# Tuning a nanobody against a Bacillaceae spore coat protein

The starting design was a 121-residue nanobody (VHH) that sat against the strands of a Bacillaceae spore coat protein, mainly through CDR2 and CDR3.

Target: MFQDTMSSFLGKMIKIDQGCQEYGVGRLLDVFDDYLVVQTEEDGVVFYITQHIQSVTENTKEFNILFPEGFEYKKANNLLNLLESQKLNWVKLNRDSQVNLEGVLYDVNNDMISLIHNEEIVYISFSHLHNISIG

Starting nanobody: EVQLVESGGGLVQPGGSLRLSCAASGSISSSGVMAWYRQAPGKGRELVAGIIGGRITSYADSVKGRFTISRDNAKNTLYLQMNSLRPEDTAVYYCAFKSLRGSFGGGGAYWGQGTLVTVSS

A model of the two together, with the target as the first chain:
Amino acid sequence: MFQDTMSSFLGKMIKIDQGCQEYGVGRLLDVFDDYLVVQTEEDGVVFYITQHIQSVTENTKEFNILFPEGFEYKKANNLLNLLESQKLNWVKLNRDSQVNLEGVLYDVNNDMISLIHNEEIVYISFSHLHNISIG
Amino acid sequence: EVQLVESGGGLVQPGGSLRLSCAASGSISSSGVMAWYRQAPGKGRELVAGIIGGRITSYADSVKGRFTISRDNAKNTLYLQMNSLRPEDTAVYYCAFKSLRGSFGGGGAYWGQGTLVTVSS
Repeated sequence: MFQDTMSSFLGKMIKIDQGCQEYGVGRLLDVFDDYLVVQTEEDGVVFYITQHIQSVTENTKEFNILFPEGFEYKKANNLLNLLESQKLNWVKLNRDSQVNLEGVLYDVNNDMISLIHNEEIVYISFSHLHNISIG
Repeated sequence: EVQLVESGGGLVQPGGSLRLSCAASGSISSSGVMAWYRQAPGKGRELVAGIIGGRITSYADSVKGRFTISRDNAKNTLYLQMNSLRPEDTAVYYCAFKSLRGSFGGGGAYWGQGTLVTVSS
């Protein structure tokens, strides 16, 4: 249902959680089982976790359906696999929130994500992950 | 400018051991990330093991308990001790380095040319 609805917005500019601190604006690049890929103007590619999205807004006057040609971004069938493929890379989690964290992705499983930041290991609950950017 | 040169690959029987070395030249930070990746024929490049800041290690599940990564900062050399080798470990092994930020798949990462490991009877 939600995945089918979001697939109809592929290539369109959307707003995610308009009015929230994790408010995002960008072009919808792809839709996977439990996350969306959005190309934002200011933060590059951001991955939004579907279960934490409260609203998606589109502009009804936008009729140009554009599929980004040749634009490469990281992807996987689900969020866990995406994160496993990004081990040892720098990631930023929960952009623009009070729990805005970043560091080297050290480990990941269904319960927790582990980052290394400032010589500390930070453990973040997987269920509290709202959005991700890489790099 | 950083250059990475792998060595120690070769042909080995299943159950055997090899030790890979990666000599780094140029200025590399002891606080960066060094890693071994491998690429089997027809497959993508995958993480084998990494060491962050010379202290914290990470391993792929398929090699835990069999492989050990280590780094000698004085020699600017990264090692991979591979024990209990299996035919599925056959691949070209690549050494990689980056500062803490960024991605190994993006700009700013340095890669060696690779060393072939073949595990076969």

Every structure and outcome here was predicted, not measured. Numbering runs sequentially along each chain, not by an antibody scheme.

The binder's Val33, Leu47, Ile52 and Phe104 gathered around target Leu88. In CDR2, Ile52 and Ile56 together covered target Val104, Tyr106 and Ile116, while Thr57 and Ser58 hydrogen-bonded with Tyr106. CDR3 ran along target Asn89 and Trp90, and its Arg101 formed a salt bridge with target Glu102.

## 1. S58R/Y59Q

Predicted binding for S58R/Y59Q showed a large loss relative to the parent sequence, meaning the best design so far. Binder Ser58 had rested on target Tyr106 and bonded to its backbone, while Tyr59 only grazed target Lys87. The variant could not be placed reliably, so its contacts were unknown. Arginine near that lysine might be unfavorable, but neither swap was isolated.

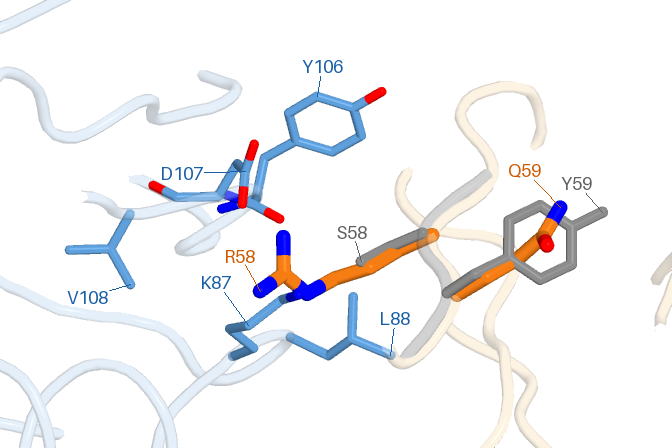
S58R/Y59Q overlaid on the parent pose, with old side chains gray, new ones orange, and target residues including Lys87 and Tyr106 blue. Throughout, dashed lines are the polar contacts of just the one model drawn; the text follows the consensus of the predictions, so the two can differ.

## 2. I52L/S103Y

Comparing I52L/S103Y with the parent sequence gave the parent a wide advantage in modelled binding. Binder Ile52 had nestled among target Leu88, Val104 and Ile116, and binder Ser103 had hydrogen-bonded to target Asn89. No convincing arrangement emerged. Leucine branches differently and tyrosine is far larger than serine, so either could have spoiled the fit.

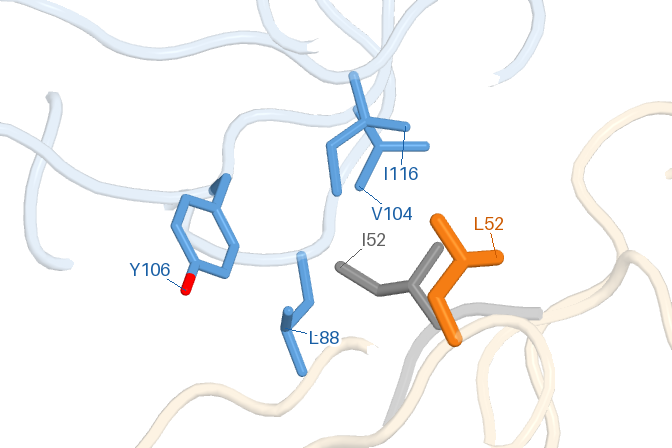
I52L superimposed on the parent pose beside target Leu88, Val104, Tyr106 and Ile116.

## 3. S58D/Y59F

The S58D/Y59F variant was predicted to engage the target far less strongly than the parent sequence did. Aspartate replaced the serine that bonded to target Tyr106, and binder position 59 lost its hydroxyl. There was no trustworthy pose to inspect, but partly burying a charge against Tyr106 could have been costly.

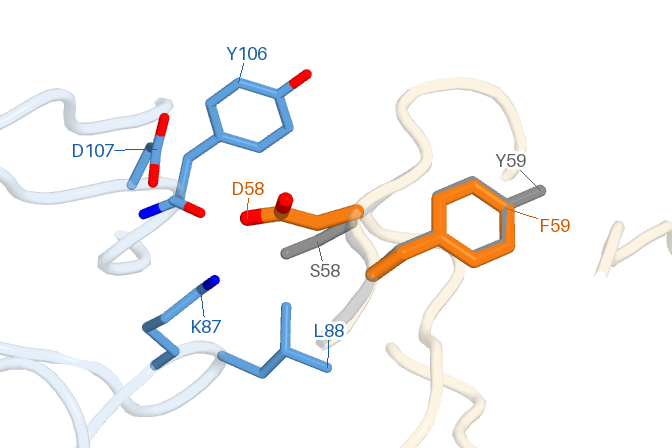
S58D/Y59F laid onto the parent pose near target Lys87, Tyr106 and Asp107.

## 4. R101F/S103L

In silico, R101F/S103L lowered expected affinity sharply. The swaps removed binder Arg101's charge, which had paired with target Glu102, and binder Ser103's hydroxyl, which had bonded to target Asn89. Hydrophobic replacements can supply neither interaction, though without a settled pose that explanation stayed tentative.

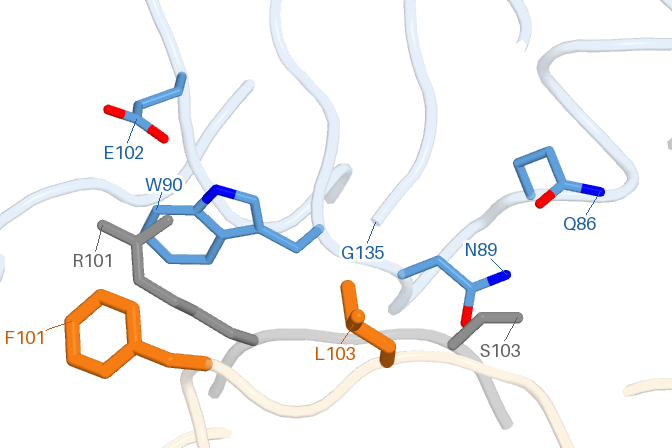
R101F/S103L overlaid on the parent pose with target Asn89, Trp90 and Glu102.

## 5. R101H/F104Y

For R101H/F104Y, computed binding fell far below that of the parent sequence. Histidine is shorter than arginine and mostly neutral, making it a doubtful partner for target Glu102. Tyrosine added a hydroxyl to the binder ring that had leaned on target Leu88. Either might have hurt, but the complex was too uncertain to tell.

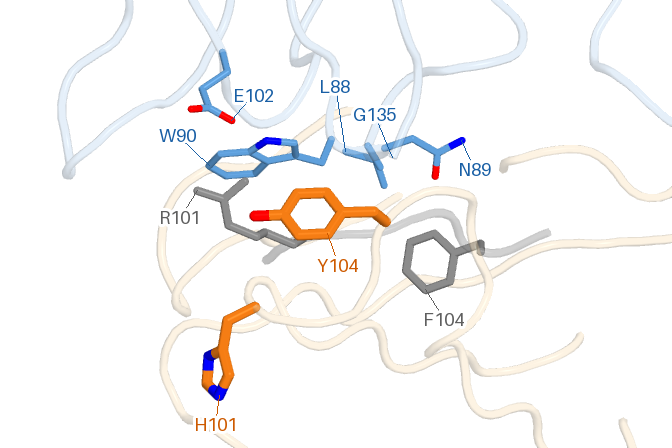
R101H/F104Y placed on the parent pose near target Leu88, Asn89, Trp90 and Glu102.

## 6. K98A/L100R

K98A/L100R versus the parent sequence was roughly a tie in predicted binding, so the parent stayed. Binder Ala98 gave up the lysine's hydrogen bond to the target Leu88 backbone, while Arg100 lay against target Trp90 as leucine had. Elsewhere, binder Val33 reached target Val104 and binder Ser58 lost its hydrogen bond. Arginine's long stem apparently could stand in for leucine.

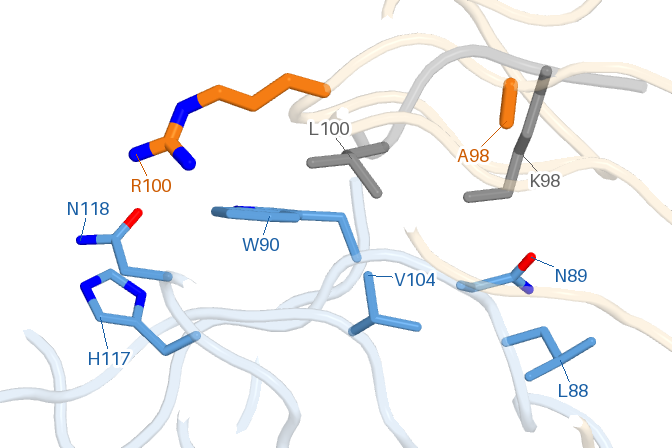
K98A/L100R with target Leu88, Asn89, Trp90 and Val104.

## 7. S58R/R101I

The S58R/R101I variant was modelled as binding much more weakly than the parent sequence. It replaced both the serine at target Tyr106 and the arginine at target Glu102, and yielded no dependable pose. This second loss with S58R cast suspicion on that swap, although isoleucine's inability to form a salt bridge could also have mattered.

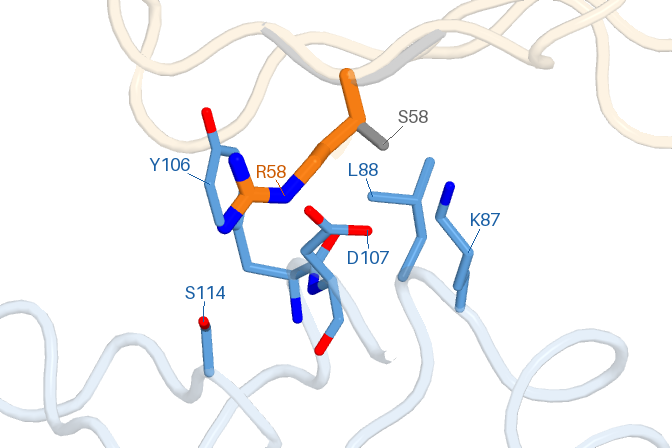
S58R superimposed on the parent pose beside target Lys87, Leu88 and Tyr106.

## 8. S103A/G105E

S103A/G105E raised predicted affinity, and this variant became the parent sequence. Binder Ala103 still touched target Asn89, without serine's hydrogen bond, and Glu105 only brushed target Lys74, as glycine had. Binder Ser58 also lost its bond to the target Tyr106 backbone. These contacts did not explain the gain. Loose attraction between glutamate and Lys74 was possible, but no salt bridge appeared.

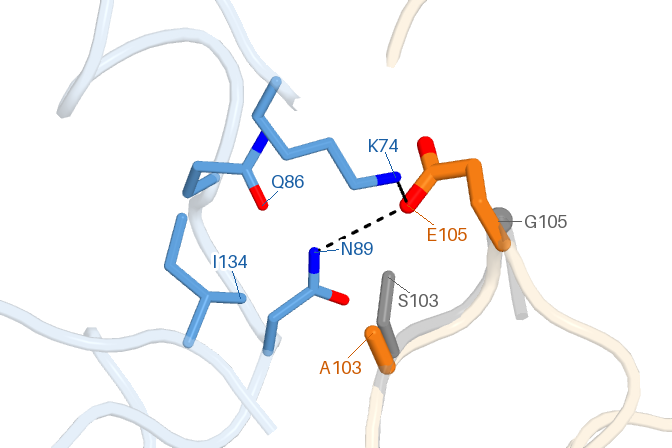
S103A/G105E with target Lys74, Gln86 and Asn89.

## 9. S58Y/L100R

Modelled binding for S58Y/L100R showed a gain over the parent sequence, and both swaps were carried forward. Where binder Ser58 had touched only target Tyr106, Tyr58 spread across target Lys87, Leu88 and Tyr106 and hydrogen-bonded to Lys87. Binder Arg100 kept leucine's contact with target Trp90, left Val104 and formed a salt bridge with Glu102.

The pose shifted too. Binder Arg101 released target Trp90 and Glu102, binder Val33 reached target Val104, and binder Lys98 traded its bond to target Leu88 for bonds to Asn89 and Trp90. Since L100R had only tied alongside K98A, tyrosine's broader packing was a tempting explanation, but neither swap was tested alone.

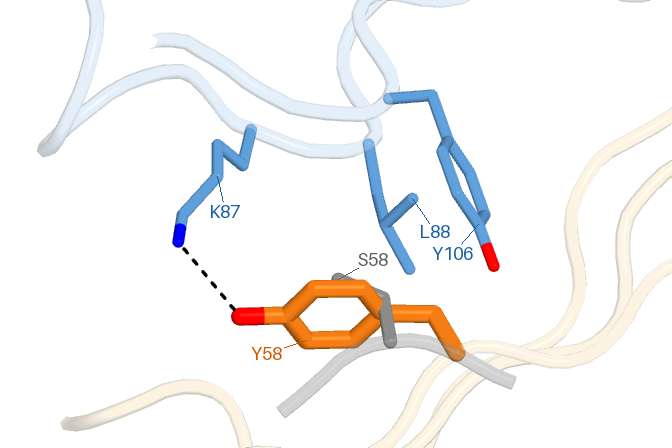
S58Y with target Lys87, Leu88 and Tyr106.

## 10. I56L/R100I

Between I56L/R100I and the parent sequence, computed binding favored the parent. Binder Leu56 kept target Tyr106 and Ile116 but lost Glu119. Binder Ile100 still met target Trp90, while Arg101 took back the bridge to target Glu102 and came close to the target's like-charged Lys92. Binder Lys98, Ala103 and Phe104 each lost an interaction, suggesting that CDR3 was seated less well.

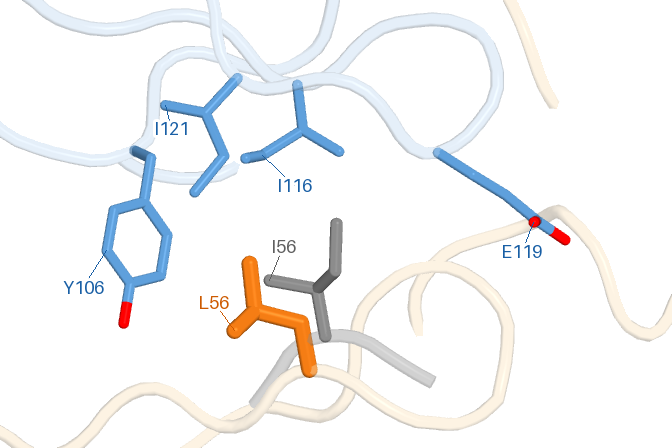
I56L with target Tyr106, Ile116 and Glu119.

## 11. V33D/I52Y

The V33D/I52Y variant was expected to hold the target far less tightly than the parent sequence did. Binder Val33 and Ile52 had both pressed against target Leu88 and Val104. No credible pose remained, plausibly because this hydrophobic patch tolerated a buried charge or a bulky ring poorly.

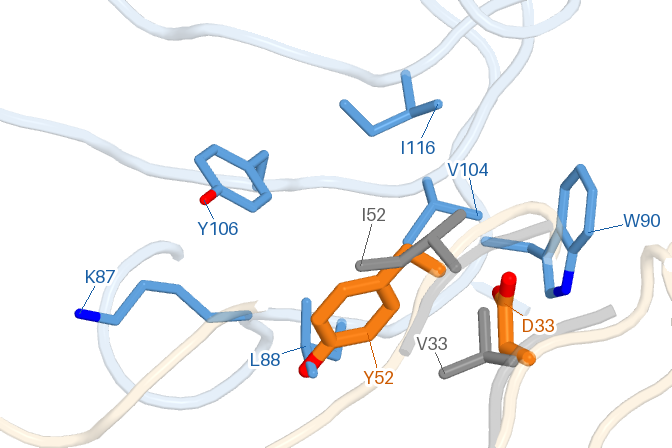
V33D/I52Y overlaid on the parent pose near target Leu88, Val104, Tyr106 and Ile116.

## 12. V33M/S99R

In silico, V33M/S99R caused a steep drop in predicted affinity. Binder Val33 had fitted against target Leu88 and Val104, whereas Ser99 scarcely reached target Trp90. Both replacements are longer, so crowding was a reasonable guess, with no reliable structure to confirm it.

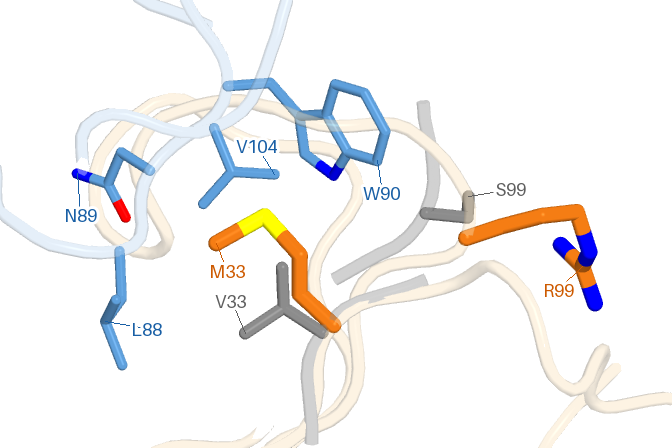
V33M/S99R laid onto the parent pose beside target Leu88, Trp90 and Val104.

## 13. K98V/A103W

Computed binding for K98V/A103W came out as a heavy loss against the parent sequence. Valine could not reproduce binder Lys98's side-chain bond to target Asn89, and tryptophan put a large ring where binder Ala103 had met target Trp90. Placement was uncertain. The earlier tie involving K98A pointed toward bulk at 103, although that tie came before the pose shifted.

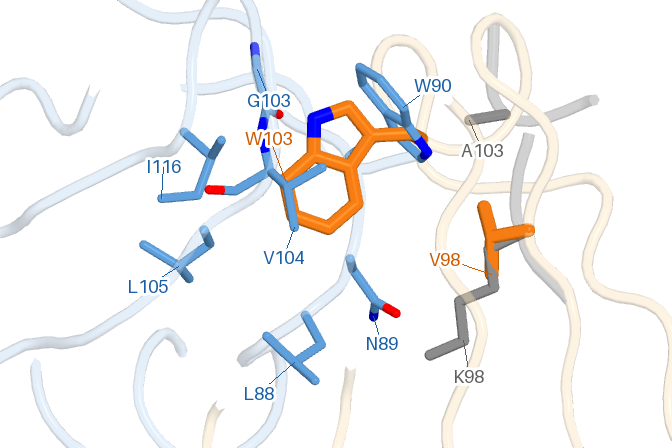
K98V/A103W placed on the parent pose with target Leu88, Asn89 and Trp90.

## 14. S31E/I52V

S31E/I52V and the parent sequence were about level in predicted binding, and the parent was kept. Binder Glu31 remained at the fringe of target Trp90, as serine had. Binder Val52 retained target Val104 and Ile116 but no longer reached Leu88 or Tyr106, suggesting that those two contacts were dispensable here.

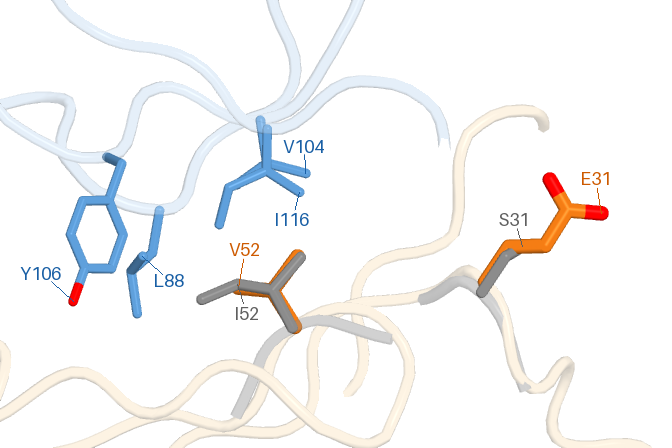
S31E/I52V with target Leu88, Val104, Tyr106 and Ile116.

## 15. I52L/R100G

The I52L/R100G variant was predicted to engage the target less strongly than the parent sequence did. Binder Leu52 kept only target Val104 and Ile116, and Gly100 gave up the salt bridge and nearly all packing. Binder Arg101 returned to target Trp90 and Glu102, while binder Lys98, Ala103 and Phe104 lost the same interactions as in variant 10. That repetition suggested Arg100 helped position the loop, though I52L may have contributed to the loss.

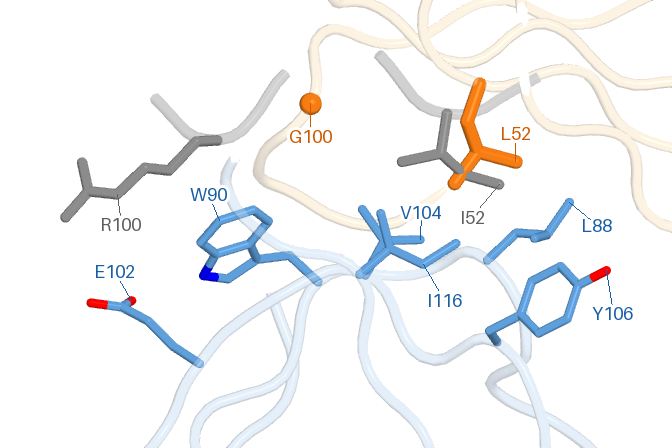
I52L/R100G with target Trp90, Glu102, Val104 and Ile116.

## The best design and what the target favors

Variant 9 was the best overall, carrying S58Y/L100R/S103A/G105E. Its predicted binding was far better than the starting design's, with moderate confidence in the modelled interface.

Final nanobody: EVQLVESGGGLVQPGGSLRLSCAASGSISSSGVMAWYRQAPGKGRELVAGIIGGRITYYADSVKGRFTISRDNAKNTLYLQMNSLRPEDTAVYYCAFKSRRGAFEGGGAYWGQGTLVTVSS

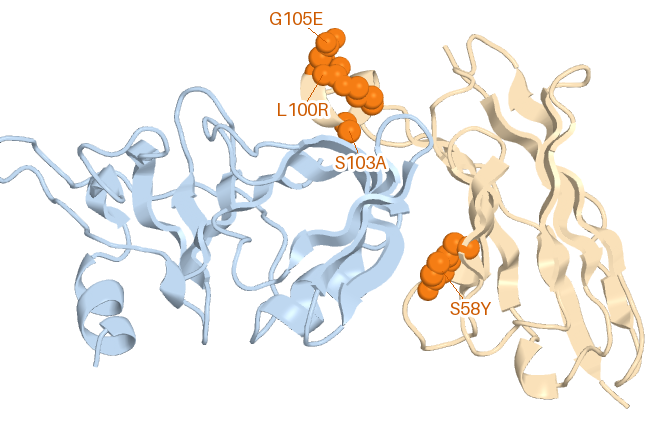
The whole final complex, with the target pale blue, the binder pale orange and the side chains that differ from the start as orange spheres.

The predictions favored compact hydrophobic side chains over target Leu88, Val104, Tyr106 and Ile116: valine at binder position 33, isoleucine or valine at 52, and isoleucine at 56. Beside them, binder Tyr58 spanned target Lys87, Leu88 and Tyr106, and binder Arg55 paired with target Glu119.

In CDR3, the favored arrangement had Arg100 on target Trp90 and Glu102, Lys98 bonding to target Asn89 and Trp90, a small Ala103, and Phe104 against target Trp90, Val91 and Lys92. Binder Glu105 came along without a clear role.

The predictions argued against charge at binder position 58, bulk at 103, a charged or longer residue at 33, an aromatic ring at 52, and giving up Arg100. Because all swaps came in pairs, each of these preferences remains an inference.